Mutating a minibinder against an HPr family phosphocarrier protein

The target was an HPr family phosphocarrier protein from Alicyclobacillus fastidiosus.

Target sequence: MFRKKVTVHETSLTHQEASQIVREAHRFSSDIYIEKGNKTASAKSVLGLIALMISPGETVTVAASGTDAGLAVQSISTLLEK

Starting minibinder: SLEAAYLGRKKDFAKDVQKLEKIYGVSGFKAQFEKELKAAYLEIAKNGGDFDQLFDAAMARFDRLVPEIKEAAANQ

Computed backbone of the complex, before any changes:
């Protein structure tokens, strides 16, 4: 399992921003999760990501497991940090 | 493969449709989504399309269903 803490750089995750993350996550076969405090959501779920209510400047953890998990964590982390 | 991309999009988006069905107390939209996505997948595969076209087709159908689910719930 790969895990990386990420400081979210941009605005709150709107539907459009969540859709971009979901698109990228769907390119990987790994299970990918975003953790905020005690809440966790699949990076492949639009509703799940929106429900996390991530604000700019918050720190979240991107976690993944599977054959491409390292690439998945890096790719999703990059999207959240820009 | 494109088939794997289709199956993955079907699985993950259908879960979100099902969550909406539970929230709004309606049914039938998961099946509608799956039928429409299968038709889109077959057309995309026939025309040599790629993952991005399939993802866009899935997202567009999901986005269209959200207001339909809300409207169906309001009419109950």
């Amino acid at each position: 399992m790969f895990r990386k803490k990420v400081t979210v750089h941009e605005t709150s995750l709107t539907h459009q921003e969540a859709s971009q993350i979901v698109r990228e996550a769907h390119r990987f076969s790994s299970d990918i999760y975003i953790e905020k405090g005690n809440k966790t959501a699949s990076a492949k779920s639009v509703l799940g990501l929106i429900a996390l209510m991530i604000s700019p400047g918050e720190t979240v953890t991107v976690a993944a497991s599977g054959t491409d998990a390292g690439l998945a964590v890096q790719s999703i982390s990059t999207l959240l940090e820009k | 493969s494109l088939e794997a991309a289709y199956l993955g999009r079907k699985k993950d988006f259908a879960k979100d449709v099902q969550k909406l069905e539970k929230i709004y107390g309606v049914s039938g939209f998961k099946a509608q989504f799956e039928k429409e996505l299968k038709a889109a997948y077959l057309e995309i595969a026939k025309n040599g399309g790629d993952f991005d076209q399939l993802f866009d087709a899935a997202m567009a159908r999901f986005d269209r269903l959200v207001p339909e689910i809300k409207e169906a719930a309001a009419n109950q």

All structures and binding effects described here were computed rather than measured.

The first variant changed the binder's aspartate 12 to serine and phenylalanine 55 to alanine. Asp12, in helix 1, had rested against the target's His26 and Lys44, and Phe55, in helix 3, against Val22 and Arg23. Predicted binding was reduced, and the starting design remained the baseline. The variant could not be placed reliably on the target. Losing the ring that covered Val22 was a plausible cause, though the two mutations were not separated.

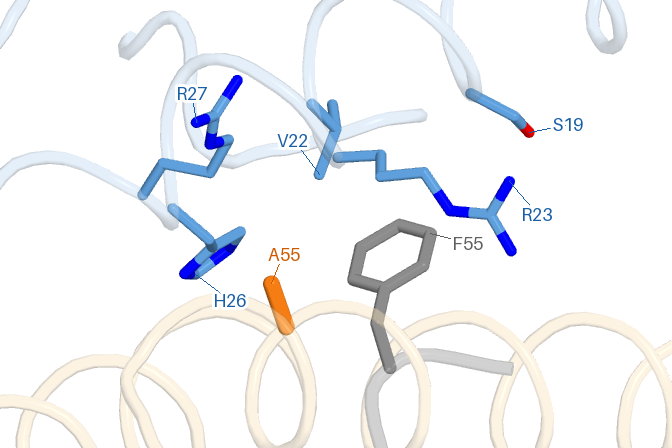
Phenylalanine 55 to alanine near Val22, Arg23 and His26, with the old side chain gray, the new one orange and target residues blue. Only one of the repeated predictions is pictured each time, with dashes for its possible hydrogen bonds; the discussion ignores those that don't recur across predictions.

Next, lysine 10 was changed to leucine in helix 1, where the lysine had made no consistent contact with the target. Predicted binding improved, and this became the baseline. Leu10 only grazed the target's His26. Nearby, the binder's Arg9 traded a hydrogen bond and packing with His26 for a backbone hydrogen bond to it, and Asp12 lost touch with that histidine. These contacts did not explain the gain well.

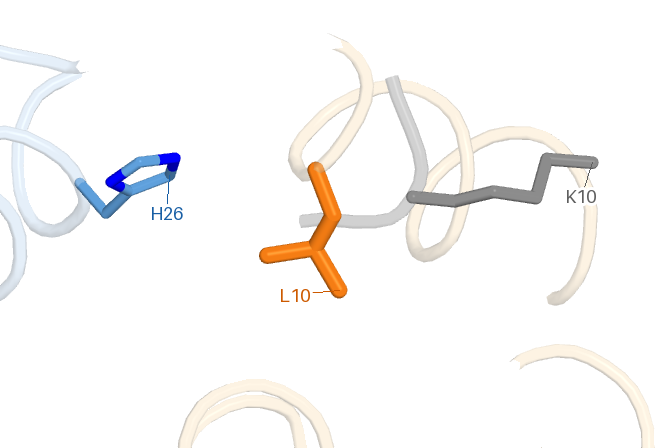
Lysine 10 to leucine beside the target's His26.

Aspartate 16 to serine altered a helix 1 residue that had lain against the target's Ser45 and Leu47, hydrogen bonding to Ser45 and to the backbone of Val46 and Leu47. The result was a large predicted loss, with no dependable binding geometry. A carboxylate is well suited to the free backbone NH groups at the start of a helix, as here, and a short, neutral serine probably could not reproduce that network.

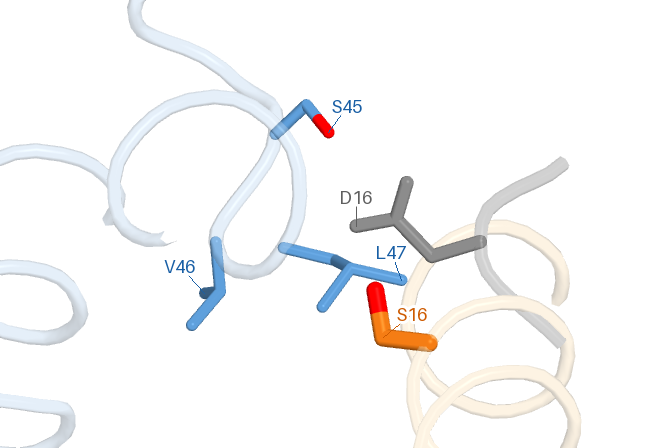
Aspartate 16 to serine beside the target's Ser45, Val46 and Leu47.

Another variant combined leucine 10 to glutamine, aspartate 16 to asparagine and leucine 20 to phenylalanine. Leu10 had brushed the target's His26, Asp16 had bonded to Ser45 through Leu47, and Leu20, also in helix 1, had leaned on Leu47. It scored far below the baseline, and its position was uncertain. Asparagine keeps aspartate's shape but loses the charge and swaps an acceptor for a donor, which may have mattered, although the other mutations could have contributed.

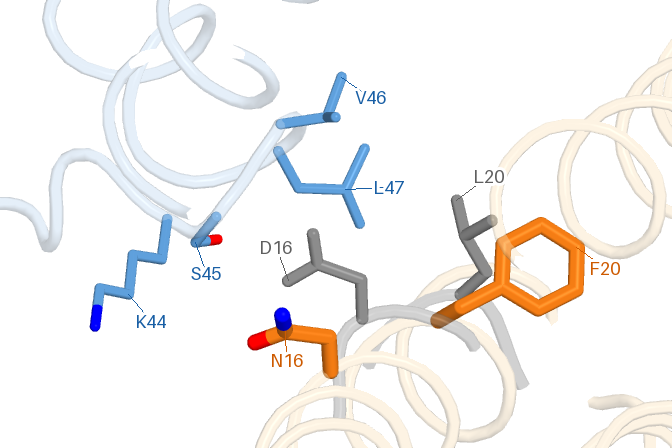
Aspartate 16 to asparagine and leucine 20 to phenylalanine, overlaid on the baseline pose near the target's Ser45, Val46 and Leu47.

Aspartate 16 to phenylalanine came with aspartate 56 to valine and methionine 59 to glycine. Besides the Asp16 network, this involved two helix 3 contacts: the Asp56 salt bridge to the target's Arg23, and Met59 lying across Ser19, Val22 and Val46. Predicted binding fell sharply, and no convincing complex emerged. Hydrogen bonds, a charge pair and nonpolar cover were all given up together, so no single cause could be assigned.

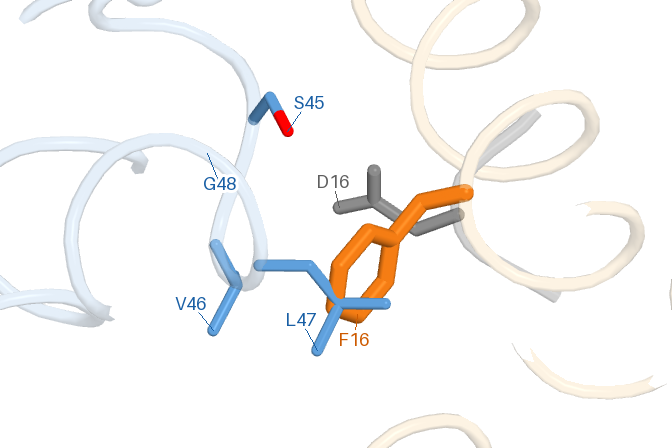
Aspartate 16 to phenylalanine, overlaid on the baseline pose near the target's Ser45 through Gly48.

Phenylalanine 55 to aspartate was paired with methionine 59 to threonine. In the baseline, these helix 3 neighbours covered the target's Ser19, Val22, Arg23, His26 and Val46 between them. The pair underperformed badly in silico and had no well-defined placement. An aspartate near Arg23 might look attractive, but it probably put charge against nonpolar Val22, while threonine lacked methionine's reach.

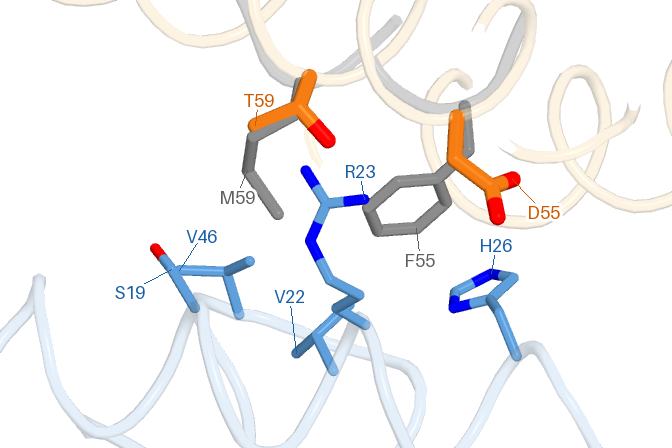
Phenylalanine 55 to aspartate and methionine 59 to threonine, overlaid on the baseline pose near the target's Ser19, Val22, Arg23 and Val46.

Methionine 59 to threonine appeared again, with aspartate 56 to glutamate and aspartate 63 to asparagine. Along helix 3, Asp56 had paired with the target's Arg23, Met59 had covered Ser19, Val22 and Val46, and Asp63 had hydrogen bonded to His15. A large predicted loss followed, with the binding mode unresolved. Both aspartate replacements were chemically mild, so suspicion fell on the shorter, branched threonine, without proof.

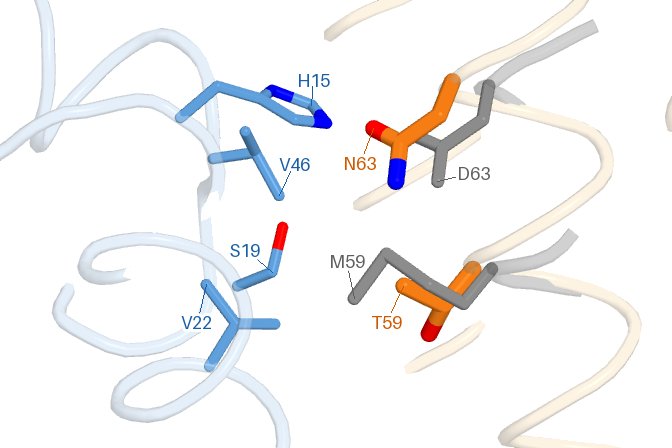
Methionine 59 to threonine and aspartate 63 to asparagine, overlaid on the baseline pose near the target's His15, Ser19, Val22 and Val46.

The following variant carried lysine 19 to serine, leucine 20 to phenylalanine and phenylalanine 55 to tyrosine. The binder's Lys19 had skimmed the target's Leu47, Leu20 had sat against it, and Phe55 had met Val22, Arg23 and His26. Predicted binding was greatly reduced, and no trustworthy arrangement was found. A ring at position 20 or an added hydroxyl at 55 may have fitted poorly, but their effects could not be disentangled.

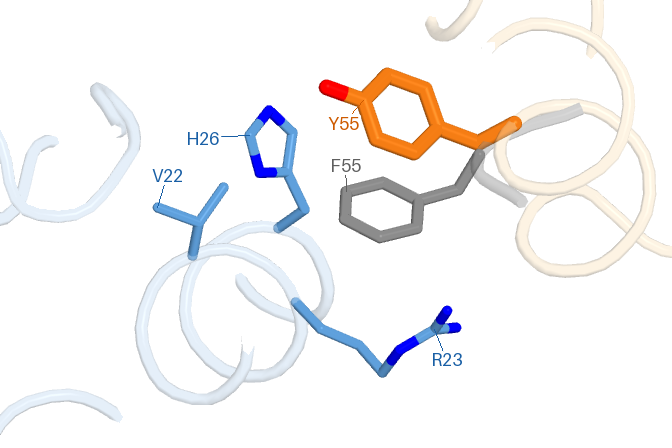
Phenylalanine 55 to tyrosine, overlaid on the baseline pose near the target's Val22, Arg23 and His26.

Aspartate 16 to isoleucine and methionine 59 to serine approached the target's Val46 from both helices, Asp16 having bonded to its backbone and Met59 having pressed against it. This variant scored far below the baseline and lacked a credible docking position. Isoleucine's side chain cannot accept hydrogen bonds and serine offers little nonpolar surface, so each probably removed what its site needed.

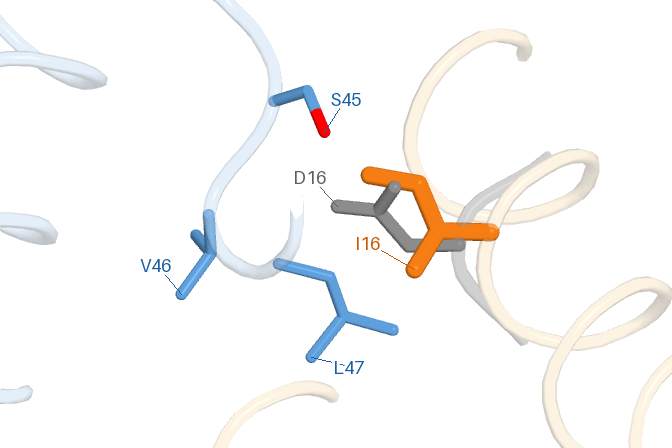
Aspartate 16 to isoleucine, overlaid on the baseline pose near the target's Ser45, Val46 and Leu47.

In helix 1, phenylalanine 13 to threonine was combined with aspartate 16 to glycine and lysine 19 to isoleucine. Phe13 had lightly touched the target's Val22 and His26, and Lys19 its Leu47, while Asp16 supplied the hydrogen bonds between those sites. The predicted loss was large, and the complex was poorly defined. Removing the carboxylate could have been enough, and glycine may also have loosened the helix.

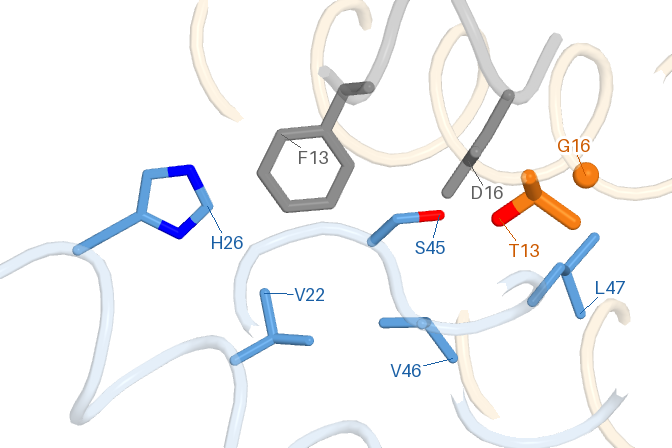
Aspartate 16 to glycine and phenylalanine 13 to threonine near the target's Val22, His26 and Ser45 through Leu47.

Then came aspartate 16 to tryptophan, lysine 19 to valine and phenylalanine 55 to aspartate. Asp16 and Lys19 had faced the target's Leu47 region, and Phe55 the helix bearing Val22, Arg23 and His26. Predicted binding dropped steeply, leaving no reliable model of the contacts. With bulk at a polar site and charge at a nonpolar one, the chemistry was probably mismatched on both helices.

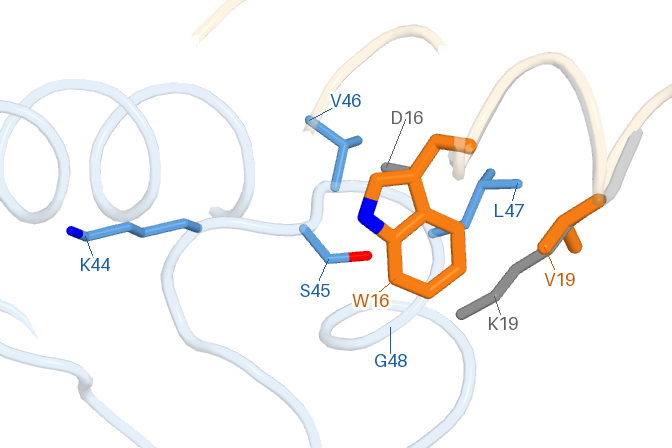
Aspartate 16 to tryptophan and lysine 19 to valine, overlaid on the baseline pose near the target's Lys44 through Gly48.

Aspartate 12 to tryptophan was tried with aspartate 56 to glutamine and aspartate 63 to serine. These aspartates had, respectively, touched the target's Lys44, formed a salt bridge with Arg23 and hydrogen bonded to His15. The variant outperformed the baseline in silico and replaced it, carrying all three mutations forward. Trp12 spread across the target's Ser42, Lys44 and Ser45. Gln56 only brushed Arg23, Ser63 had no lasting contact, and the binder's Met59 left Val46. The broad indole surface may have outweighed these losses, though it was not tested alone.

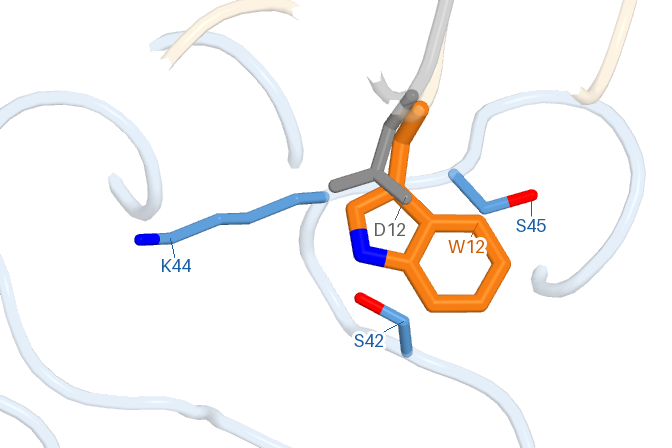
Aspartate 12 to tryptophan beside the target's Ser42, Lys44 and Ser45.

Leucine 20 to tyrosine changed only the binder's nonpolar contact with the target's Leu47. It scored far below the new baseline. Tyr20 reached both Leu47 and Gly48, but the binder shifted. Although Trp12 picked up the target's His26, Asp16 lost its packing and backbone hydrogen bond with Leu47, and Met59 lost Val22. The larger ring seemed to have won its extra contact by displacing more valuable ones.

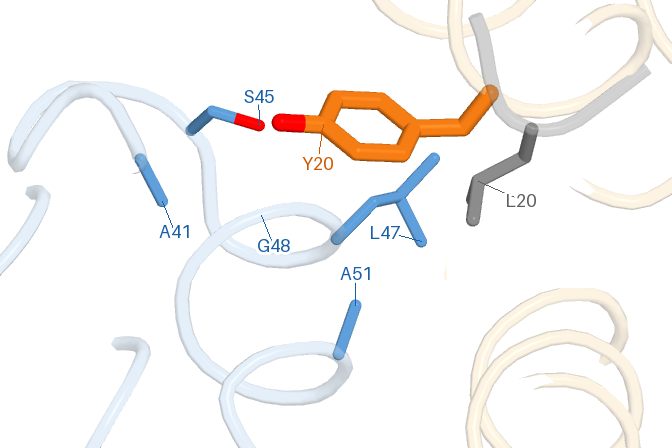
Leucine 20 to tyrosine near the target's Ser45, Leu47 and Gly48, with the baseline binder overlaid on the new pose.

Leucine 20 to histidine put a smaller ring in place of the same contact with the target's Leu47. Predicted binding was much reduced, and the binder's location became uncertain. A flat, polar imidazole was presumably a poor partner for Leu47. Together with tyrosine, this suggested that the site favored an aliphatic side chain of leucine's shape.

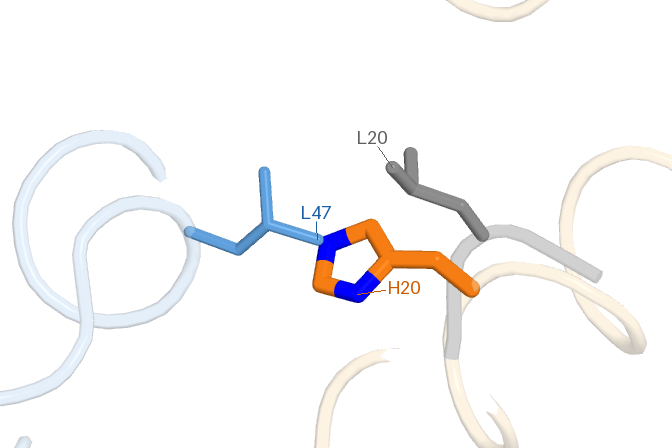
Leucine 20 to histidine, overlaid on the baseline pose beside the target's Leu47.

Phenylalanine 13 to glutamine, lysine 19 to glutamate and leucine 20 to tryptophan were introduced together. Phe13 had made glancing contact with the target's Val22 and His26, while Lys19 had edged Leu47 and Leu20 had rested on it. There was a large predicted loss and no persuasive bound structure. Tryptophan fitted the pattern of rings faring poorly at position 20, leaving the effects at 13 and 19 unknown.

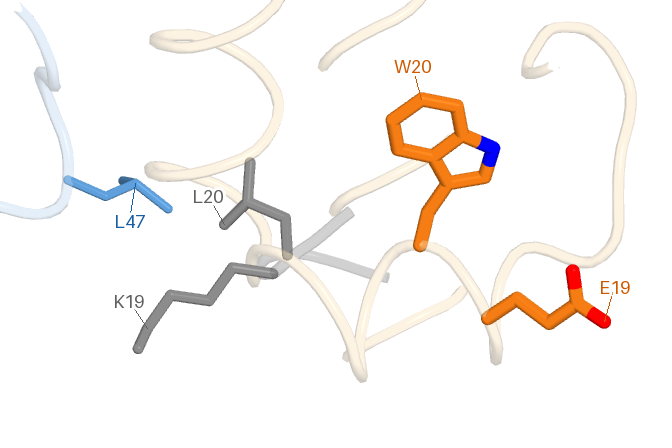
Leucine 20 to tryptophan and lysine 19 to glutamate, overlaid on the baseline pose beside the target's Leu47.

Phenylalanine 55 to asparagine, on its own, replaced the ring lying against the target's Val22, Arg23 and His26. The variant greatly underperformed in silico and could not be positioned with any certainty. This isolated the importance of Phe55: a small amide probably could not cover the valine and the aliphatic stem of the arginine as a phenyl ring did.

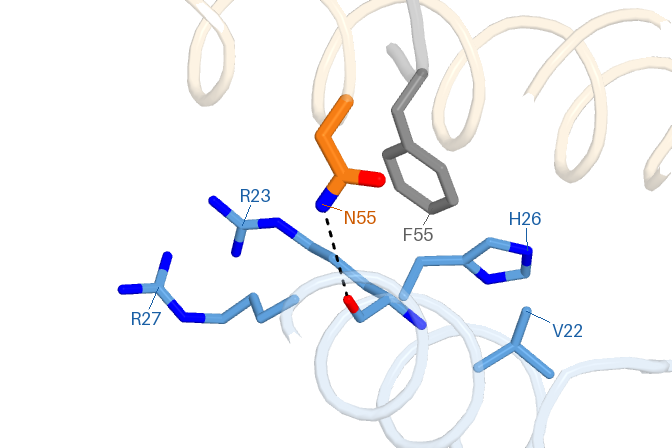
Phenylalanine 55 to asparagine near the target's Val22, Arg23 and His26.

Arginine 9 to methionine was combined with glutamine 56 to aspartate, the original residue there. Arg9 had made a backbone hydrogen bond with the target's His26, and Gln56 had only just reached Arg23. The result was a large predicted gain, and this became the baseline. Met9 settled against His26, and Asp56 restored the salt bridge to Arg23. The binder's Trp12 gained contact with His26, Phe13 with Val46 and Phe51 with Arg23, while Phe55 lost His26 and Met59 lost Val22. Nonpolar cover for the histidine and the recovered charge pair could both have helped, in unknown shares.

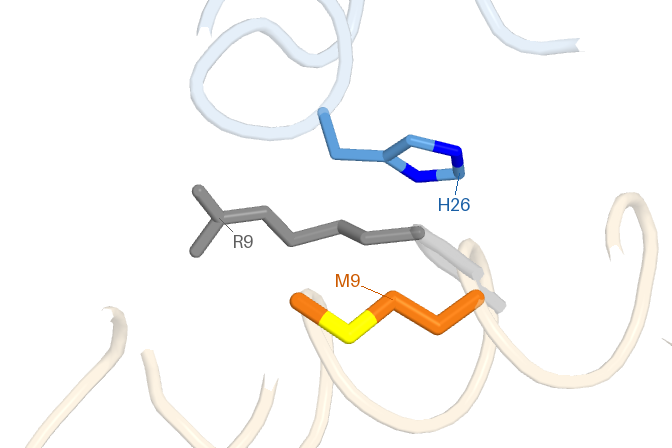
Arginine 9 to methionine beside the target's His26, with the previous binder overlaid on the new pose.

That variant was the best of the run, with a confidently modelled interface and predicted binding far above the start. It differed from the starting design at Met9, Leu10, Trp12 and Ser63.

Final minibinder: SLEAAYLGMLKWFAKDVQKLEKIYGVSGFKAQFEKELKAAYLEIAKNGGDFDQLFDAAMARFSRLVPEIKEAAANQ

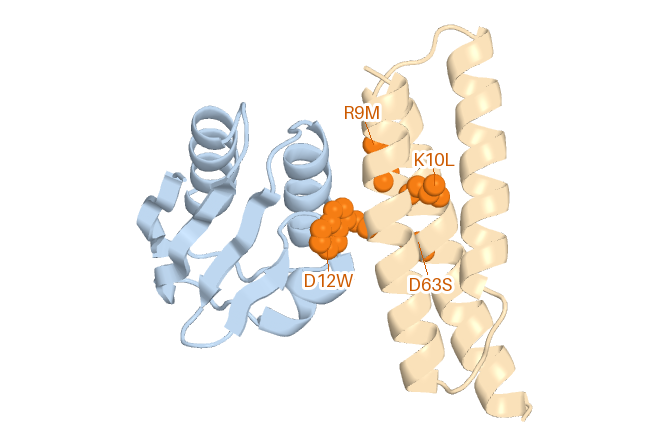
The final complex, with the target pale blue, the binder pale orange and side chains that differ from the start as orange spheres.

Against this target, the predictions favored an aspartate at binder position 16, bonding to the target's Ser45 and the backbone of Val46 and Leu47, a leucine at 20 against Leu47, and a phenylalanine at 55 over Val22 and Arg23. Single mutations supported each of these. Around them, the best model used large, mostly nonpolar binder side chains: Met9, Trp12 and Phe51 at the target's His26, with Trp12 extending to Ser42 and Lys44, and Phe13, Met59 and Phe62 at Val46. The binder's Asp52 paired with the target's Arg23 and Arg27, and Asp56 with Arg23. Evidence for these surrounding positions came only from combined mutations or modelled contacts. Leucine at 10 helped for unclear reasons, and the hydrogen bond from position 63 to the target's His15 appeared dispensable.

The predictions argued against replacing Asp16, putting a ring at position 20, or making position 55 small or polar. Less directly, they also disfavored shortening Met59.